# Mutating a minibinder against 7,8-dihydroneopterin aldolase

The target is 7,8-dihydroneopterin aldolase.

Target sequence: MNFNLATIKIKNLRLRTYIGINEDEIKNKQDVVVNVKIDYDAEKATNTDDMSDALNYKTITKAIIKLVEDNRFSLLEKLTADVLSIAAEHSSVRYAEVEVDKPHALRFSDSVSLTLSCNKTG

Starting binder sequence: METVTHQGKEYKVKNIEFYEDGFKVTFEDGEYFYDYEKNIDFDVFDGWSDEELLDRAAWLAAWGIYEEQKKEENQ

Predicted starting complex, target first:
């Protein structure tokens, strides 16, 4: 068991984008809240002191913002999967989990959310 | 005076002040503090123009104050 697994969390990233195929959904952006959890192997970066071996959460966050805000999505599943692909891209990642929340719930209900995750082998 | 809309409700922005630990937006009828400890730090927007940063700050604060007002209405 490696003791060098580190966790980065991107919390409550509030964005807006187009989701869906209905007339209102095509014309109007919806609010989304993105949460990301990334477990990654930090041992290589700590041994080499090399920026290319380090996981850069700022770069990941910027890529997510651009993906979500510069595109349109028909399905919440596609949006969530595309964000997960960004979160899991770096070779040091061992586990990634993305939740996308639509906070526009009905008056008597909470938001609707979708969570996708992946395991990666080193 | 700039107006920001969130969920159909309009918020008139009077002032925006940036601090090391967040920013405060003052609206005509309230104010909201965006805390970087609880939310994404604005350093992820380090390439944005001042106009883009101010617009995002106003928009995020309108979202935040709307949620606070909605909680109060439900009590």
């Amino acid at each position: 068991m490696n003791f060098n697994l580190a966790t980065i969390k991107i919390k409550n990233l509030r964005l807006r984008t187009y989701i869906g195929i209905n007339e209102d959904e095509i014309k109007n952006k919806q609010d989304v809240v993105v949460n990301v959890k990334i477990d990654y192997d930090a041992e290589k970066a700590t041994n080499t002191d090399d920026m290319s071996d380090a996981l850069n959460y700022k770069t990941i966050t910027k890529a997510i913002i651009k993906l979500v805000e510069d595109n349109r999505f028909s399905l919440l599943e596609k949006l969530t999967a595309d964000v997960l692909s960004i979160a899991a891209e770096h070779s040091s990642v061992r586990y990634a989990e993305v939740e996308v929340d639509k906070p526009h719930a009905l008056r008597f209900s909470d938001s609707v959310s979708l969570t996708l995750s992946c395991n990666k082998t080193g | 005076m700039e107006t920001v809309t969130h969920q159909g409700k309009e918020y008139k922005v009077k002032n925006i002040e940036f601090y090391e630990d967040g920013f405060k937006v003052t609206f005509e009828d309230g104010e909201y503090f965006y805390d970087y400890e609880k939310n994404i730090d604005f350093d992820v927007f380090d390439g944005w123009s001042d106009e883009e940063l101010l617009d995002r700050a106003a928009w995020l604060a309108a979202w935040g104050i709307y949620e606070e007002q909605k909680k109060e209405e439900n009590q």

Every structure and binding change described here is a computational prediction, not an experimental observation.

## The binder's loop and helix

Q: In the starting binder, our first baseline, loop residues I40 and V44 rest on target I10/L13 and T61 respectively, and helix residue E67 forms a salt bridge with target R14. Where does I40V/V44S/E67D belong: stronger binder, weaker binder or no change?

A: Weaker, by prediction, so the baseline stays. V40 keeps only target L13, S44 leaves target T61, and both D67 and binder D46 end up without salt bridges. Shorter side chains probably reach less of the surface.

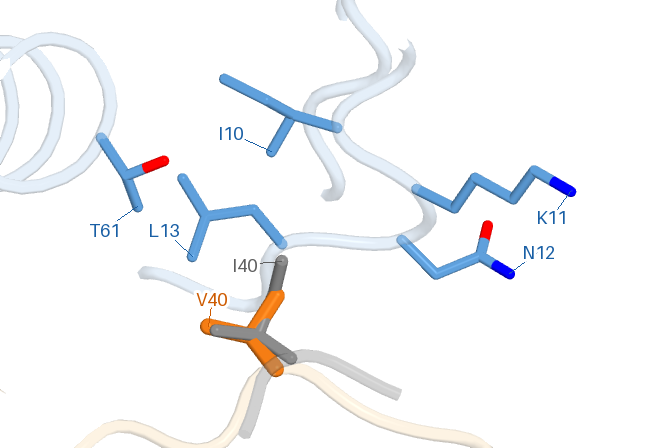
I40V near target I10, L13 and T61, with the old side chain gray, the new one orange and target residues blue. Each close-up shows one of several predicted models, with close polar atoms joined by dashes; the text counts only contacts that most of the models share.

Q: On the binder's helix, W59 lies against target L15 and R16, and L60 against target R14. Would you call W59Q/L60R a stronger or weaker binder?

A: Far weaker in the model, which finds no reliable placement for it. Glutamine gives up a broad aromatic face, and arginine may be repelled by target R14.

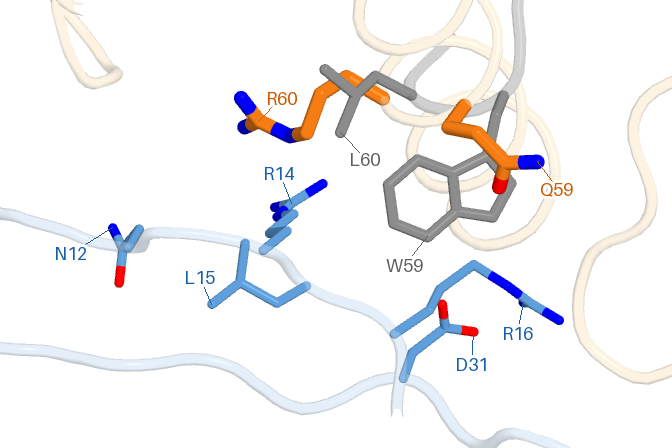
W59Q and L60R beside target R14, L15 and R16.

Q: Binder strand residue Y32 only grazes target R14, while W59 covers target L15 and R16. What happens to binding with Y32F/W59R?

A: Predicted binding gets much weaker, and the binder's position is uncertain. A positive charge replacing tryptophan near the target's arginines is the likelier cause, though Y32F is not tested alone.

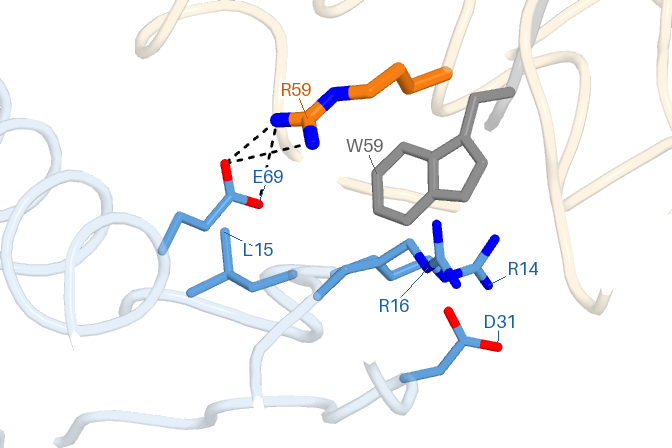
W59R beside target R14, L15 and R16.

Q: Binder strand residue H6 skims target D31, I40 touches target I10 and L13, and loop residue D41 has no lasting partner. What does H6Y/I40P/D41P do to the strength of the complex?

A: It strengthens the modelled complex and becomes the baseline. Y6 packs against and hydrogen-bonds to target D31 and H104, though binder Q7 loses its bond to that aspartate. P40 lies along target K11, N12 and L13, and P41 meets target Y57. The prolines may stiffen the loop in a useful shape, but their effect cannot be separated from the tyrosine's.

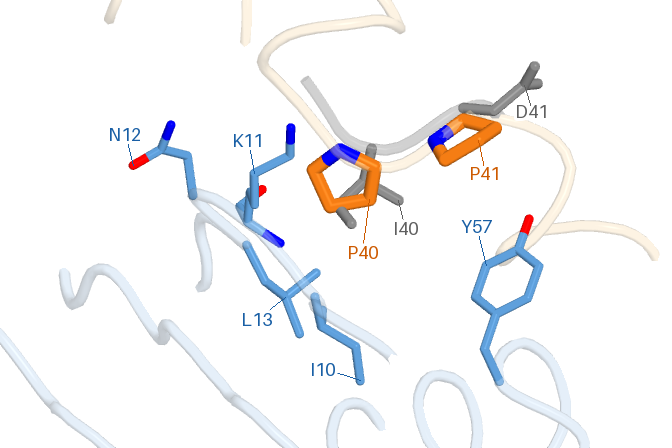
I40P and D41P near target K11, N12, L13 and Y57.

Q: Binder E2 sits in a loop with no regular target contact, and E67 now only brushes target R14. Is E2I/E67D a stronger binder, a weaker one or no change?

A: A stronger one, as computed, and both mutations are carried forward. D67 forms a salt bridge with target R14, I2 stays unengaged, and binder Y6 loses its packing against target H104. Aspartate may suit this geometry, but E67D also appeared in the first mutant without making that bridge, and E2I could contribute indirectly.

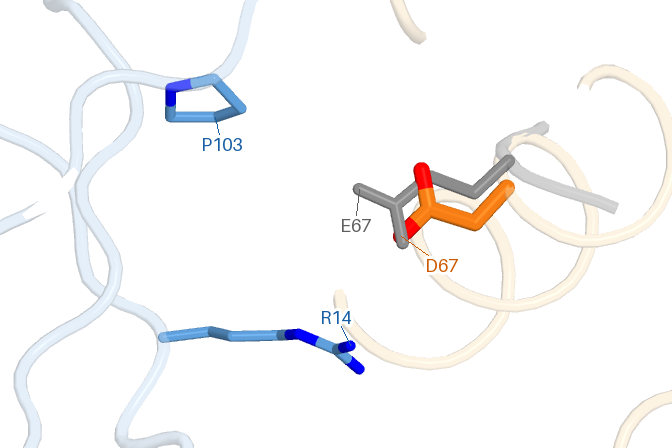
E67D with target R14 and P103.

Q: Binder P40 lines target K11, N12 and L13, P41 touches target Y57, and helix residue Y66 has no stable contact. Would P40L/P41N/Y66R bind more strongly or more weakly?

A: Much more weakly, the model predicts. L40 touches target L13 and T61, N41 nearly leaves target Y57, and binder D46 loses its salt bridge to target K58. Binder K70 reaches target H104, but that apparently cannot compensate for what may be a floppier loop.

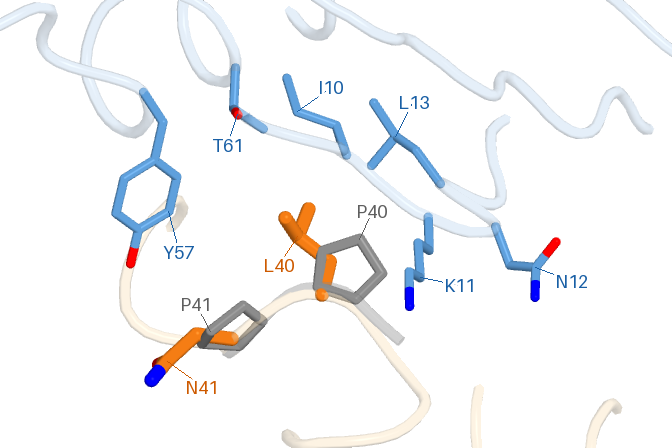
P40L and P41N near target L13, Y57 and T61.

## Around target D31, H104 and E69

Q: Binder Y6 touches and hydrogen-bonds to target D31, and loop residue F45 leans on target I65. What happens if we go with Y6F/F45Y?

A: Predicted binding improves, making this the baseline. F6 sits against target D31 and H104, and Y45 keeps target I65. Binder Q7 regains its hydrogen bond to target D31, binder E37 gains a backbone hydrogen bond with target K11, and binder W63 reaches target H104. Removing the hydroxyl at position 6 may free the aspartate for Q7, although F45Y could also matter.

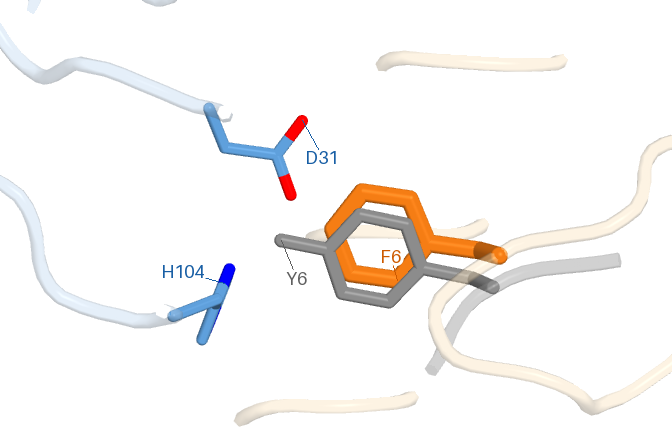
Y6F beside target D31 and H104.

Q: In the binder's loop, N39 skims target K11, N12 and R14, and D43 rests on target K58. Helix residue R56 forms a salt bridge with target E69 but lies near the positive target R16. What does N39S/D43E/R56A do to the complex?

A: It greatly weakens it in the prediction, leaving no trustworthy arrangement. Alanine cannot make the salt bridge, which may cost more than removing the repulsion saves.

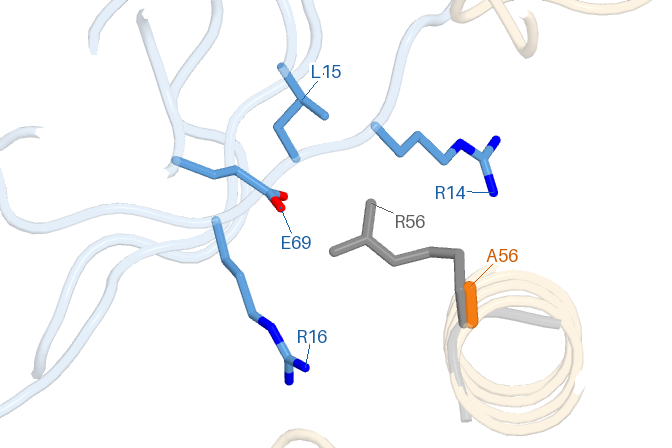
R56A laid onto the baseline's pose, near target R16 and E69.

Q: Binder P41 meets target Y57, and W59 spans target R14, L15 and R16. Which bin fits P41M/W59M: stronger, weaker or unchanged?

A: Far weaker, by prediction, with no dependable docking. Polar, charged and now hydrophobic replacements for W59 have all fared this way. That suggests its large flat ring matters, though each came with another mutation.

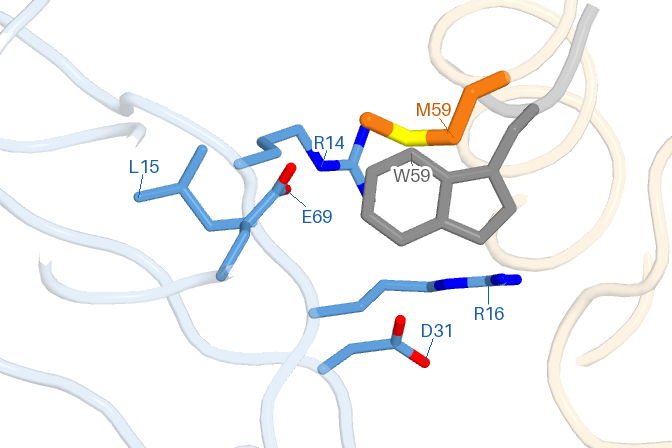
W59M facing target R14, L15 and R16.

Q: Binder loop residue Q7 hydrogen-bonds to target D31 and touches target H104, while P40 follows target K11 through L13. Would you call Q7L/P40F stronger or weaker?

A: Much weaker, as modelled. L7 still touches the histidine but cannot make the hydrogen bond. F40 spreads over target I10, K11, L13 and T61, and salt bridges appear elsewhere, yet binder E37 and K38 lose their backbone hydrogen bonds with target K11 and N12. The bulky ring may push the loop out of alignment.

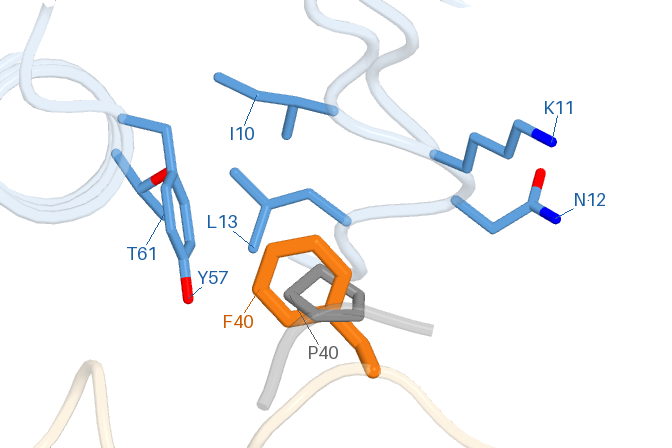
P40F among target I10, K11, L13 and T61.

Q: Binder loop residue W48 lightly contacts target I65 and E69, and R56 pairs with that same glutamate. What happens to binding with W48F/R56E?

A: It is predicted to fall sharply, and the model cannot settle on a complex. Glutamate might seem to suit nearby target R16, but it would also face the negative target E69. That repulsion is a plausible cause, with W48F's share unknown.

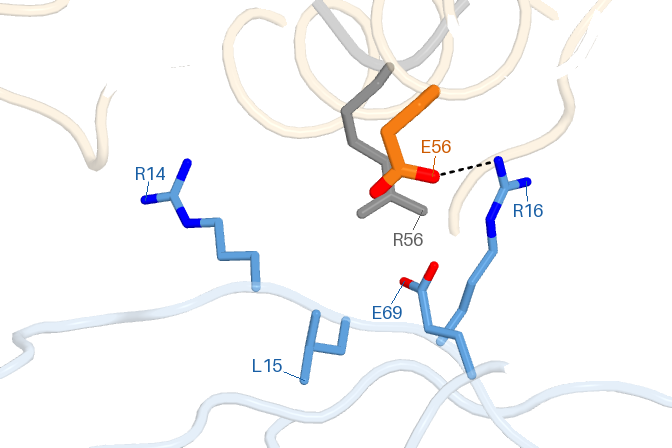
R56E near target R16 and E69.

## Along target K11 to R16

Q: Binder F6 lies against target D31 and H104, and P40 against target K11, N12 and L13. What does F6N/P40A do to the strength of the complex?

A: It weakens the computed complex considerably. N6 hardly reaches target D31, A40 retains only target L13, and binder E37 loses its backbone bond with target K11. Both replacements probably offer too little surface.

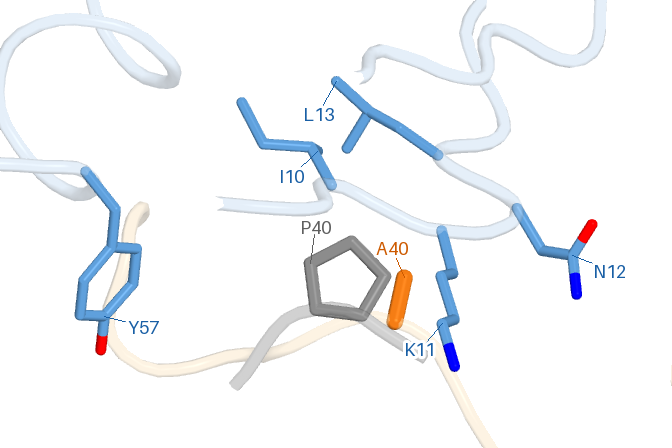
P40A beside target K11, N12 and L13.

Q: Binder loop residue K38 makes a backbone hydrogen bond with target N12, and F6 covers target D31 and H104. How would you sort F6L/K38L: stronger, weaker or no change?

A: Far weaker, according to the model. L38 keeps the backbone bond, but L6 disengages, binder Q7 loses target D31 and H104, and binder E37 loses target K11. The pattern points toward the missing aromatic ring without clearing K38L.

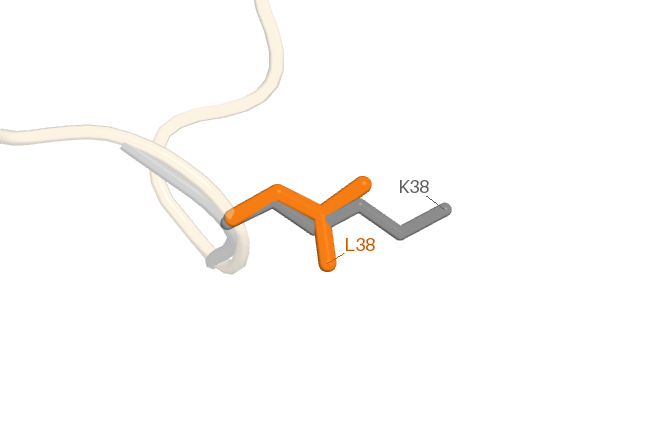
K38L, with no target residue close enough to be drawn.

Q: Binder D43 touches target K58, and R56 bridges to target E69 near target R16. If D43E/R56I were made, would it be a stronger or weaker binder?

A: A much weaker one is expected, and no convincing bound position emerges. Isoleucine offers bulk without charge, so the missing salt bridge is again a suspect. D43E also accompanied R56A and may contribute in both mutants.

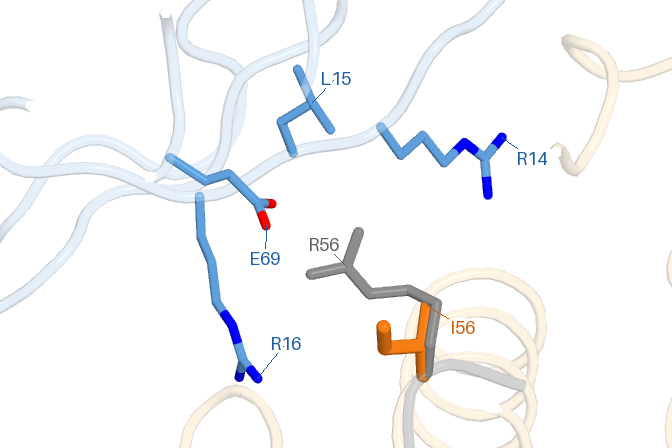
R56I laid onto the baseline's pose, near target R16 and E69.

Q: Binder loop residue E37 has a backbone hydrogen bond with target K11, and helix residue G64 just brushes target R14. What happens if we go with E37L/G64R?

A: Modelled binding gets much weaker. L37 loses its contact, and binder P40 also comes off target K11. R64 presses against target R14, bringing like charges together where glycine left room. Crowding and repulsion may both play a part.

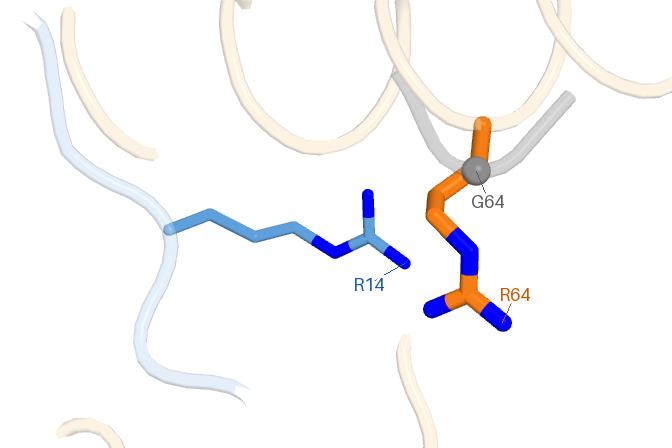
G64R next to target R14.

## The target's helix and neighboring surface

Q: Binder V44 nestles against target T61 and I65, while Y66 grazes target H104. What does V44L/Y66W do to the complex?

A: It weakens it greatly, by prediction. L44 contacts target K58 and T61 but leaves target I65, and W66 settles on target H104. Binder D43 and D46 gain salt bridges while losing their packing on target K58, and binder E37 loses its backbone bond. The longer leucine may displace the loop, though the contacts do not clearly explain so large a drop.

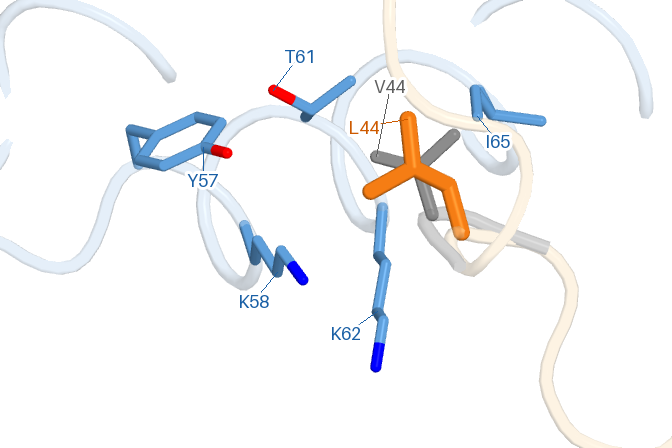
V44L near target K58, T61 and I65.

Q: Binder helix residue W63 covers target R14, D31, V33 and H104. F6 shares the aspartate and histidine, and Y66 skims the histidine. Is F6L/W63K/Y66F stronger, weaker or unchanged?

A: Far weaker in the prediction, with no reliable binding geometry. Lysine removes a broad ring and adds positive charge near target R14. F6L has already appeared in a poorly performing mutant, so W63K need not be the only cause.

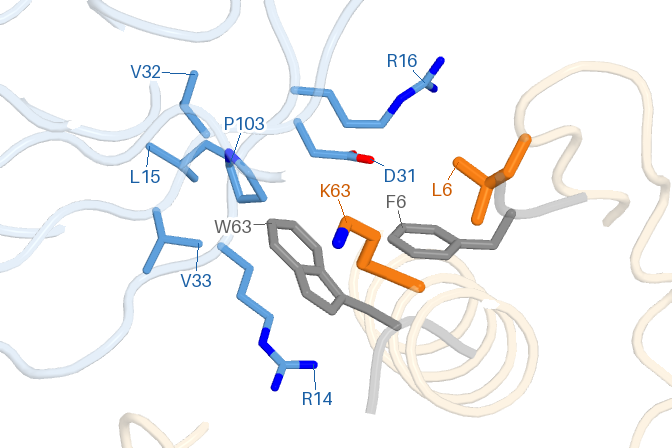
W63K and F6L near target R14, D31 and V33.

Q: Binder K38 has its backbone bond with target N12, and N39 makes glancing contact with target K11, N12 and R14. Would you call K38Y/N39H stronger or weaker?

A: Neither; predicted binding is comparable, and the baseline stays. Y38 keeps the bond, while H39 hydrogen-bonds to the backbone of target N12 and rests on target R14. These gains and new hydrogen bonds from the helix may be offset as binder E37 loses target K11 and binder P40 loses target K11 and N12.

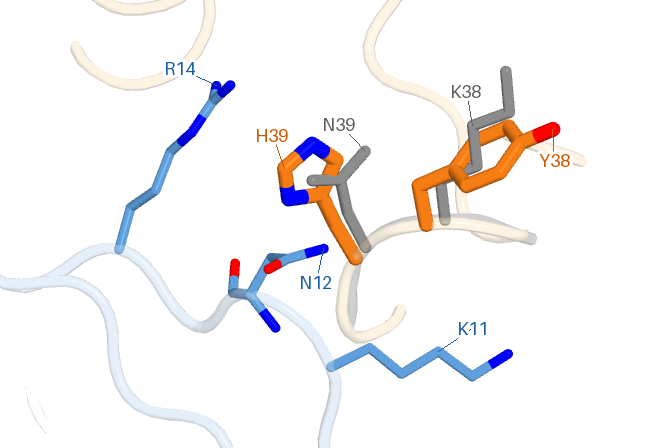
N39H and K38Y beside target K11, N12 and R14.

## What the target wants from a binder

The best design combines E2I, H6F (by way of tyrosine), I40P, D41P, F45Y and E67D. It is predicted to bind far better than the start, with a confidently modelled interface.

Final binder sequence: MITVTFQGKEYKVKNIEFYEDGFKVTFEDGEYFYDYEKNPPFDVYDGWSDEELLDRAAWLAAWGIYDEQKKEENQ

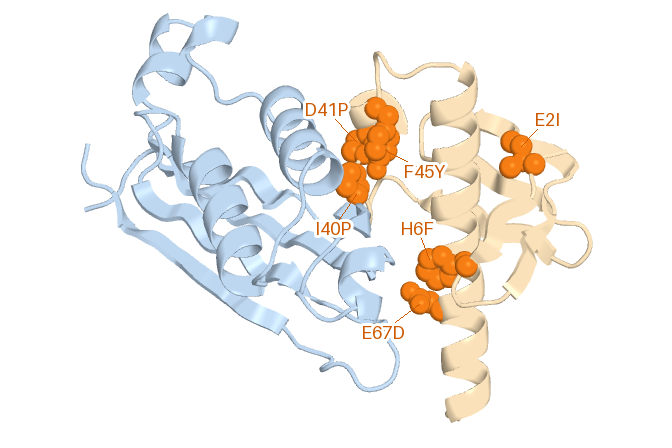
The final complex, with the target pale blue, the binder pale orange and side chains that differ from the start as orange spheres.

Because the mutations came in groups, preferences at individual positions remain inferences. The predictions favor broad aromatic rings on the binder: W59 over target R14 to R16, W63 over target R14, D31, V33 and H104, and F6 against target D31 and H104, with Q7 alongside as a hydrogen-bond donor.

In the binder's loop, they favor P40 along target K11 to L13, P41 against target Y57, compact V44 on target T61 and I65, and an aromatic ring at position 45. Binder positions 37 and 38 make backbone hydrogen bonds, so loop shape may matter more there than side-chain identity. The favored charge pairs are binder R56 with target E69, binder D46 with target K58, and binder D67 with target R14.

The predictions argue against replacing the helix's tryptophans or the loop's prolines, removing the ring at position 6 or the positive charge at 56, and adding positive charge beside target R14. Extra salt bridges appear to be poor compensation for disturbed packing and lost backbone hydrogen bonds.